Minibinder edits against a DUF6306 domain-containing protein

The starting design is a helical minibinder of 64 residues that rests its second and third helices against a DUF6306 domain-containing protein from Alphaproteobacteria. Every structure here is a prediction, and every binding outcome is inferred from those structures without any measurement.

Target sequence: MSKGAFSVTPSDDRTNHSEPGLSAQNELIDDLNILLEAERAGTRVAISSAKDTASADLKKFLASLKHDEAHWCDMLTRNIEKVNGTPSLRCGDFYDKAMAIDDILERLDFLNRGQAWVVRKLDDLIARVENTELRSDLQLMHDNHRASIAETTRILQAAK

Starting design: MKTLEELFEELEKLIKEKNVSPYLVLNAFYAYMKDYEDRGESLSEESLIEILKAVIDFIIDFVK

Co-folded model of the target and the binder:
Amino acid sequence: MSKGAFSVTPSDDRTNHSEPGLSAQNELIDDLNILLEAERAGTRVAISSAKDTASADLKKFLASLKHDEAHWCDMLTRNIEKVNGTPSLRCGDFYDKAMAIDDILERLDFLNRGQAWVVRKLDDLIARVENTELRSDLQLMHDNHRASIAETTRILQAAK
Amino acid sequence: MKTLEELFEELEKLIKEKNVSPYLVLNAFYAYMKDYEDRGESLSEESLIEILKAVIDFIIDFVK
Repeated sequence: MSKGAFSVTPSDDRTNHSEPGLSAQNELIDDLNILLEAERAGTRVAISSAKDTASADLKKFLASLKHDEAHWCDMLTRNIEKVNGTPSLRCGDFYDKAMAIDDILERLDFLNRGQAWVVRKLDDLIARVENTELRSDLQLMHDNHRASIAETTRILQAAK
Repeated sequence: MKTLEELFEELEKLIKEKNVSPYLVLNAFYAYMKDYEDRGESLSEESLIEILKAVIDFIIDFVK
């Protein structure tokens, strides 16, 4: 009867008395959109910053970052749609803040702190996501961001 | 040198063949136009060609 209990009243009455599923889904959509807006901002920073340096090595790194961030934006967008959410079209405040930093190395350091924030957000979200496919996607994103943070740190140290 | 029409045809083909998300395309255009606007450059047919080329390159890299 446990399976029958889940279908005993798929009616609104039982849904009205139990909100964890609806509240949890809305929180998931909100969290995915917060991440999407952050990744969109990171993509734009990478695009614009590539024009602010003559360094071939930095241009190559920023192109790689652009590629990765765009991939995560696409992954997040598709997962939001799968749970009937509306993907945000907004960009986070991070872009304007990052681009206000004229020094390219200082801007990369600021970017690195933003990526650290994303990692912390992902840690919290992964702990709460039950869907195994989404959790796997978020874990890949998390691991990529940690690798990117390490690479940015190496670039900043070498530029001294 | 490609015309705007040729570039739009190239973009349309790429979007169709690779099943590219409309969100990706729109955000790429916005990113490059925003960057151009922030640098204070005037829009012209030449600048639109360069933006469109940049968007196409972005999408080619994405689907690679």

Along the binder's second helix, Tyr23 lies against the target's Thr77, Pro87 and Leu89, Asn27 hydrogen bonds to Arg40, Ala31 meets Arg44 and Tyr32 meets Ile47. Further on, binder residues Lys34 and Asp38 reach target Tyr95, while Asp35 and Arg39 form salt bridges with target Lys51 and Asp52. From the third helix, Phe58 covers the target's Thr43, Ile47, Lys66 and Ala70, Asp61 hydrogen bonds to His67, and Phe62 sits against Ala70, His71 and Asp74. Each step edits the template, meaning the best design so far, and is compared with it.

The first step is A31I, and predicted binding is improved. The binder's alanine touched only target Arg44, whereas isoleucine also reaches Thr43. The larger nonpolar side chain probably fits well against the threonine methyl group and the carbon stem of the arginine. The pose also shifts: binder Ser21 gains a hydrogen bond to target Asp74, Tyr23 moves from Pro87 and Leu89 toward Asp74 and Arg78, and Asn27 no longer presses against Arg40. This variant becomes the template.

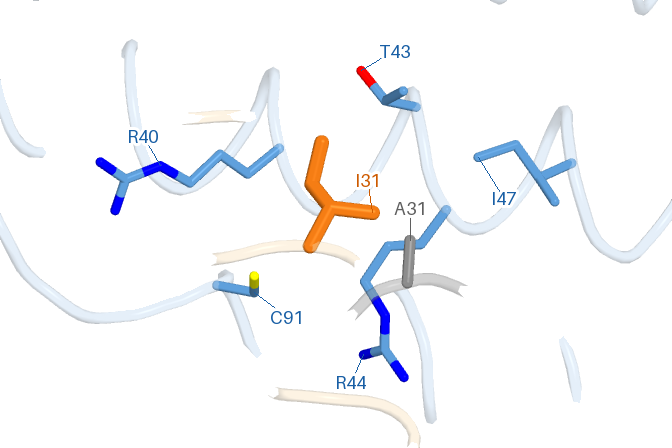
A31I near target Arg40, Thr43, Arg44, Ile47 and Cys91, with the old side chain in gray, the new one in orange and target residues in blue. Only one of the repeated predictions is pictured each time, with dashes for its possible hydrogen bonds; the text counts only contacts that most of the models share.

With S21N/Y30Q, predicted affinity is much lower. In the template, the binder's loop residue Ser21 hydrogen bonds to target Asp74, and its Tyr30 lies against Arg40 and Leu89. The variant cannot be placed reliably on the target, so its contacts are unknown. Asparagine may not reproduce the serine's short hydrogen bond, and glutamine offers less flat surface than tyrosine, but this step cannot separate the two effects.

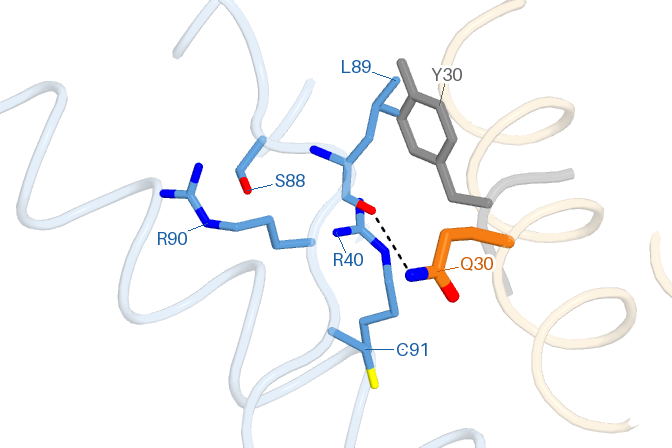
Y30Q with target Arg40, Ser88, Leu89, Arg90 and Cys91.

Y23T/L24P ranks far worse. Binder Tyr23 spanned the target's Asp74, Thr77, Arg78 and Glu81, and the shorter threonine reaches only the first two. Leu24 touched Ala70 and made a backbone hydrogen bond to Asp74, which proline only grazes. Proline has no backbone NH to donate, a plausible cause of the trouble. Binder Ser21 also loses Asp74 and Asn27 loses Cys73. Tyr30 picks up contacts along the target loop from Leu89 to Cys91, evidently too little to compensate.

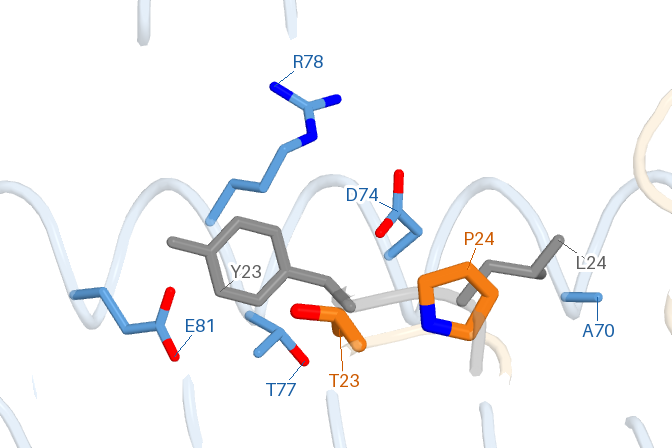
Y23T and L24P with target Ala70, Asp74, Thr77, Arg78 and Glu81.

The next step, I31T/E45S, comes out far behind in the prediction. The binder's new Thr31 hydrogen bonds to target Arg44 but gives up the isoleucine's contact with Thr43. Position 45, in the third helix, has no lasting target contact with either residue. The pose moves partly back toward the starting one, with binder Tyr23 returning to Pro87 and Ser21 releasing Asp74. This suggests that a hydrogen bond is a poor substitute for nonpolar bulk at 31, although E45S may contribute.

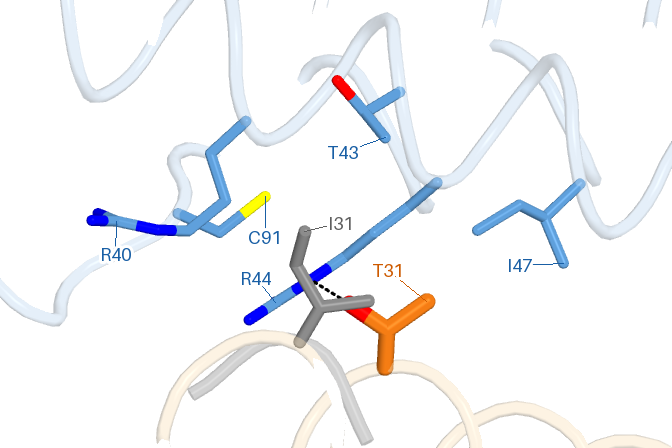
I31T with target Arg40, Thr43, Arg44, Ile47 and Cys91.

Y23K/L26V is a much poorer predicted binder. Lysine at binder position 23 reaches the same target residues as tyrosine and adds a salt bridge to Glu81. At 26, leucine only brushed target Thr77, and valine has no persistent contact. These changes do not explain so large a drop. A positive charge beside target Arg78, or valine's weaker preference for helices, could be involved.

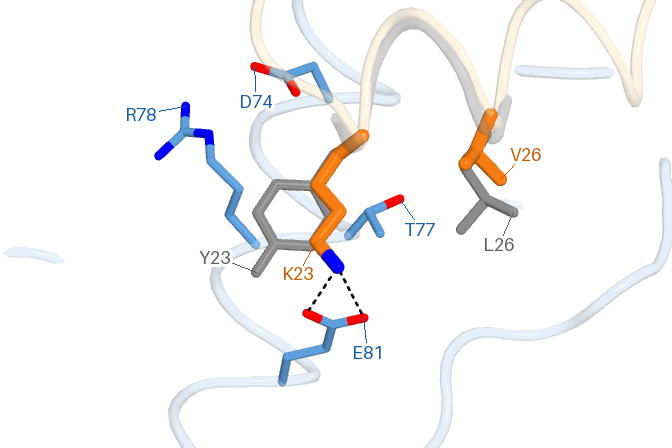
Y23K and L26V with target Asp74, Thr77, Arg78 and Glu81.

K34L leaves predicted binding essentially unchanged. The binder's lysine lay along target Arg44 and Cys91, and leucine keeps only Arg44. Neither the charge nor the cysteine contact appears essential. The template still carries A31I alone.

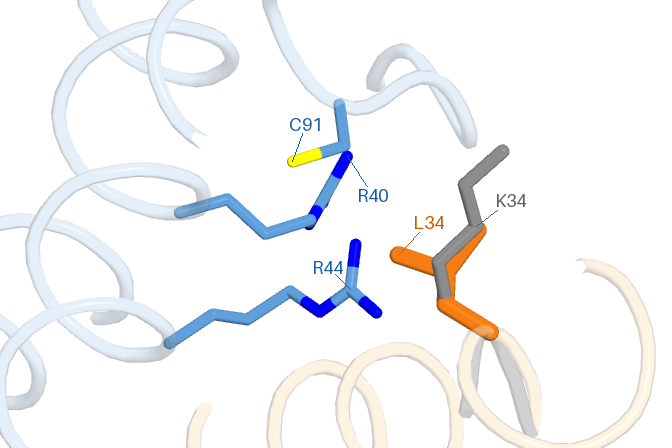
K34L with target Arg40, Arg44 and Cys91.

For Y30Q/F62Y, predicted affinity is higher. Binder Gln30 keeps the tyrosine's contacts with target Arg40 and Leu89. Tyr62 sits against His67, Ala70 and His71 as phenylalanine did, and its hydroxyl allows a new hydrogen bond to His71. That bond is a reasonable explanation, though neither edit is tested alone. Since glutamine is accommodated here, S21N becomes the likelier cause of the loss in the second step. Both edits join the template.

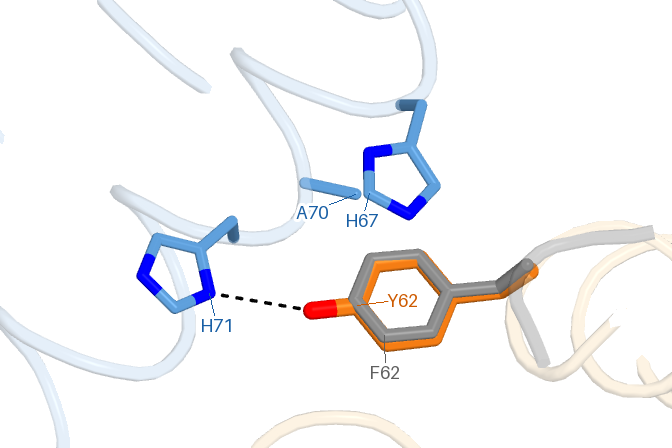
F62Y with target His67, Ala70 and His71.

After K34E/D61V, predicted binding is sharply reduced. No dependable pose emerges, so only the old contacts are known: binder Lys34 lay against target Arg44 and Cys91, and Asp61 formed a salt bridge with Lys66. Valine cannot make that bridge. The earlier tolerance of leucine at 34 points toward D61V, but reversing a charge is a different change from removing it, so K34E remains a possible cause.

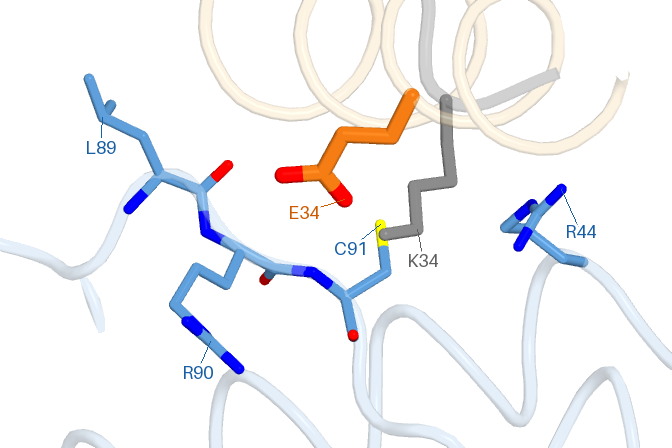
K34E, with the variant laid onto the template's pose, beside target Arg44, Leu89, Arg90 and Cys91.

L26F/M33K comes out ahead in the prediction. Binder Leu26 only skimmed target Thr77 and Leu89, whereas phenylalanine settles against both and against Pro87, a largely nonpolar patch where a target helix and loop meet. Position 33 makes no regular contact as methionine or lysine. The ring is the visible change at the interface, but the gain belongs to the pair, and both edits are carried forward.

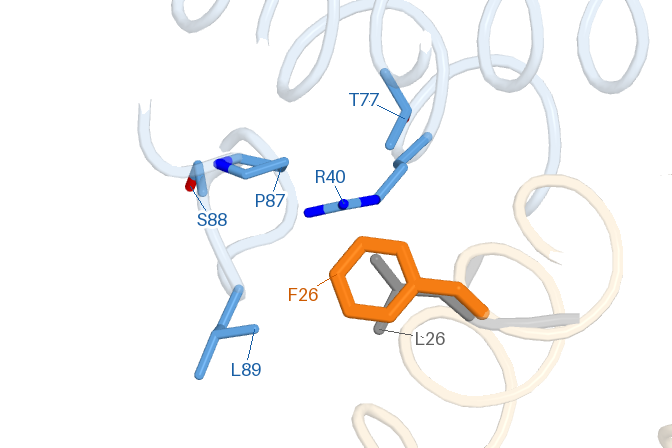
L26F with target Arg40, Thr77, Pro87, Ser88 and Leu89.

E37I makes no real difference to predicted binding. This position on the binder's second helix holds no steady contact with the target before or after, so the added nonpolar surface has no partner. The template keeps Glu37.

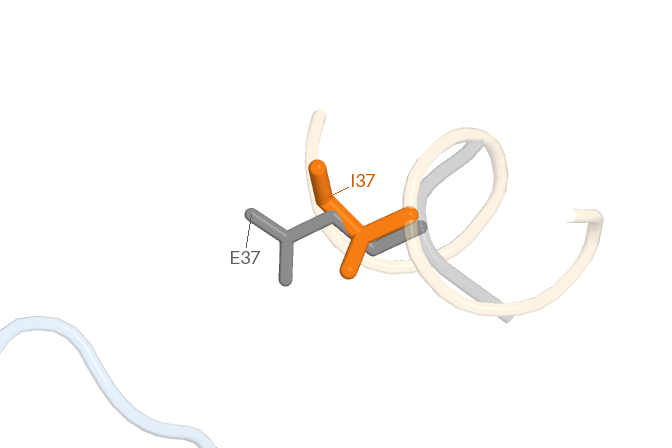
E37I, with no target residue close enough to be drawn.

With K34Q, predicted affinity stays about level. The binder's glutamine lies against target Arg44 and Cys91 just as lysine did. As with leucine, the positive charge seems dispensable, and removing it earns nothing. Lys34 stays.

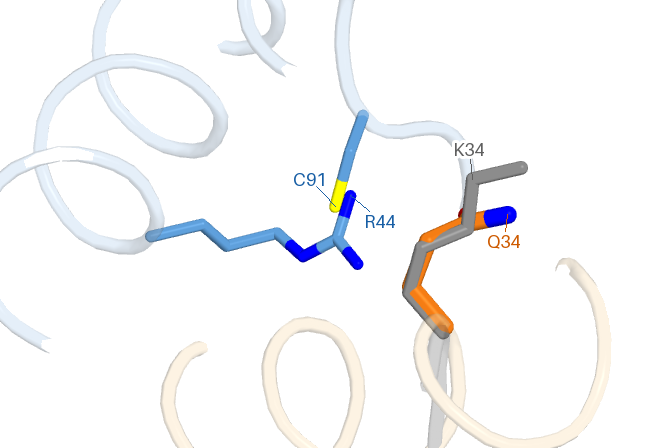
K34Q with target Arg44 and Cys91.

K34Q/L48M ranks about the same as the template. Binder Gln34 again keeps target Arg44 and Cys91, while position 48 in the third helix stays out of the interface. Exchanging one nonpolar side chain for another there has no evident effect.

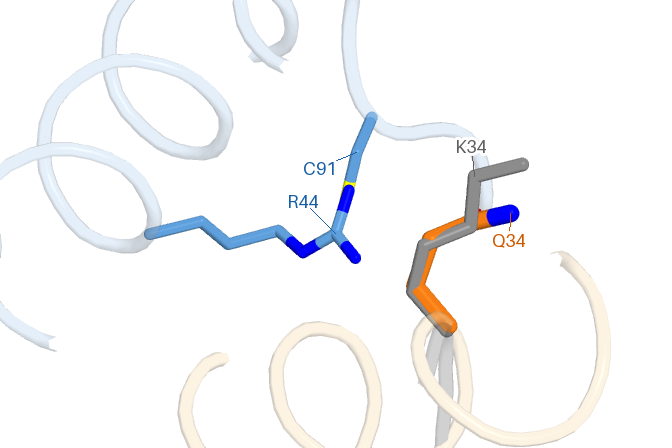
K34Q with target Arg44 and Cys91.

Under F29I/K34Q, predicted binding is again unchanged. Neither phenylalanine nor isoleucine at binder position 29 engages the target, and Gln34 behaves as before. Neither edit is kept.

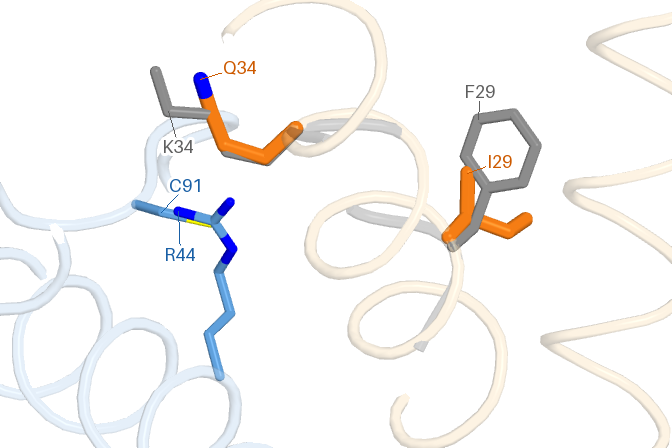
K34Q and F29I with target Arg44 and Cys91.

F26S comes out roughly even in the prediction. The binder's small, polar serine gives up the ring's contacts with target Thr77, Pro87 and Leu89, at no clear cost. Those contacts therefore seem unnecessary in this template, which cautions against crediting them for the gain from L26F/M33K. The contacts leave that gain unexplained, and Phe26 is retained.

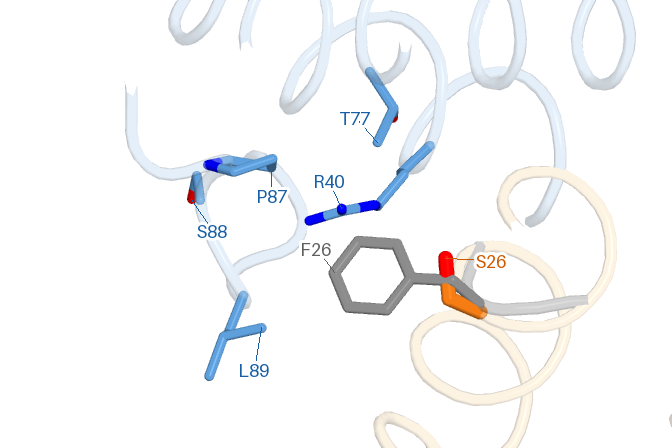
F26S with target Arg40, Thr77, Pro87, Ser88 and Leu89.

Y23Q is about as good a predicted binder as the template. Glutamine loses the tyrosine's contact with target Asp74 but keeps Thr77, Arg78 and the hydrogen bond to Glu81. Elsewhere, binder Tyr62 gains a backbone hydrogen bond to His67. An aromatic ring is apparently optional at 23 if a neutral side chain can reach and bond to Glu81. Tyr23 remains.

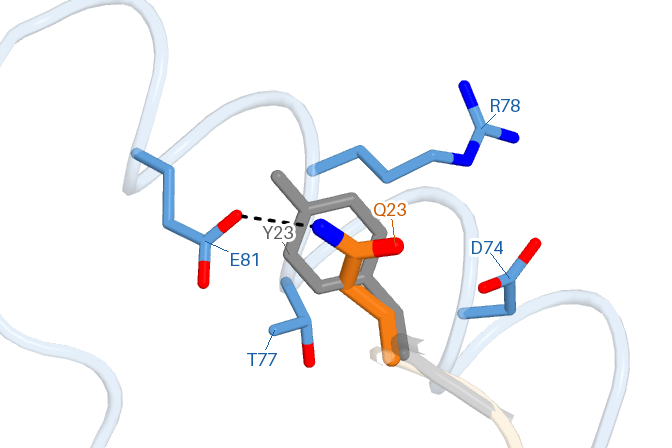
Y23Q with target Asp74, Thr77, Arg78 and Glu81.

For L24F, predicted affinity hardly moves. The binder's phenylalanine keeps target Ala70 and the backbone hydrogen bond to Asp74, and now also leans on Asp74. Binder Asp61 gains a hydrogen bond to His67, while Gln30 loses Leu89, Phe58 loses Ile47 and Tyr62 loses Ala70. The gains and losses may offset each other, and the template keeps Leu24.

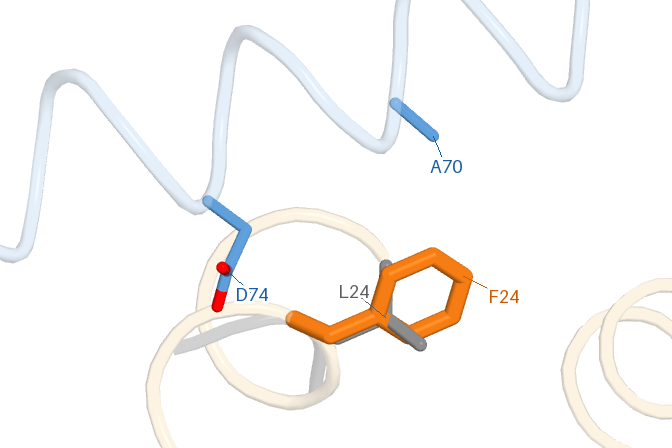
L24F with target Ala70 and Asp74.

L24Y/I31W ranks worse. Binder Tyr24 preserves the leucine's contact with target Ala70 and its backbone bond to Asp74. Trp31 leaves Arg40, keeps Thr43 and Arg44, adds a backbone hydrogen bond to Arg44 and extends to Ile47, Ala70 and Cys73. Binder Asp61 bonds to His67, but Phe58 loses Thr43 and Tyr62 loses Ala70. Because a ring at 24 was tolerated, the likelier explanation is that tryptophan crowds surface already served by the third helix, although the tyrosine hydroxyl is not tested separately.

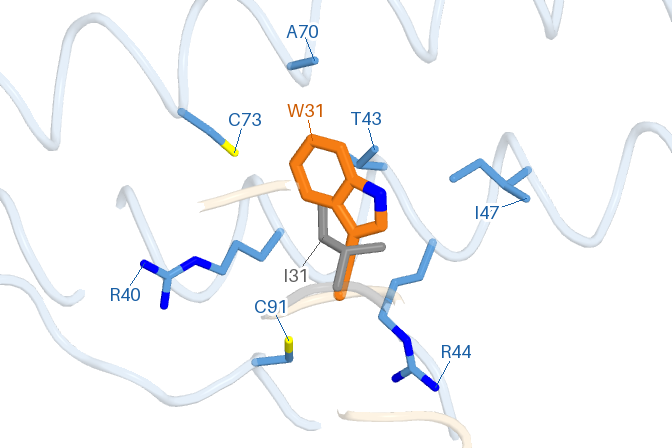
I31W with target Arg40, Thr43, Arg44, Ile47, Ala70, Cys73 and Cys91.

The best design overall is the template from the ninth step, carrying L26F/Y30Q/A31I/M33K/F62Y. It ranks far better than the starting design, and its interface is predicted with confidence.

Final design: MKTLEELFEELEKLIKEKNVSPYLVFNAFQIYKKDYEDRGESLSEESLIEILKAVIDFIIDYVK

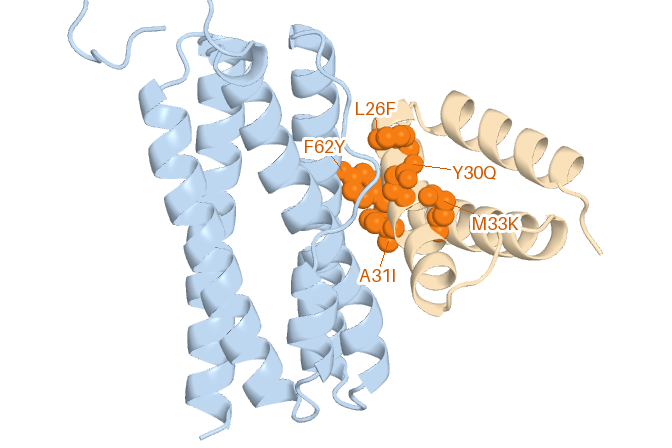
The whole final complex, with the target in pale blue, the binder in pale orange and the side chains that differ from the start as orange spheres.

Against this target, the predictions favor a nonpolar center surrounded by polar contacts. The clearest preference is a medium-sized nonpolar side chain at binder position 31, where isoleucine meets target Arg40, Thr43 and Arg44. Alanine does less well, as do variants containing threonine or tryptophan. Nearby, binder Phe58 covers target Thr43, Ile47, Lys66 and Ala70, and the favored design has an aromatic ring with a hydroxyl at 62 that bonds to His71.

Around that center, the predictions favor keeping binder Ser21 and a backbone NH at 24 for target Asp74, a long neutral hydrogen bonding side chain at 23 for Glu81, and an acid at 61 for Lys66. Much of this evidence comes from paired edits. Binder Asn27, which bonds to target Arg40, Thr77 and the Cys73 backbone, and Asp35 and Asp38, which pair with Arg44, also carry the modelled interface but, like Phe58, are never edited. Positions 26, 29, 34, 37 and 48 each tolerate some substitution. The changes to avoid, all seen in pairs with large predicted losses, are proline at 24, asparagine at 21, threonine or lysine at 23, threonine at 31 and valine in place of the acid at 61.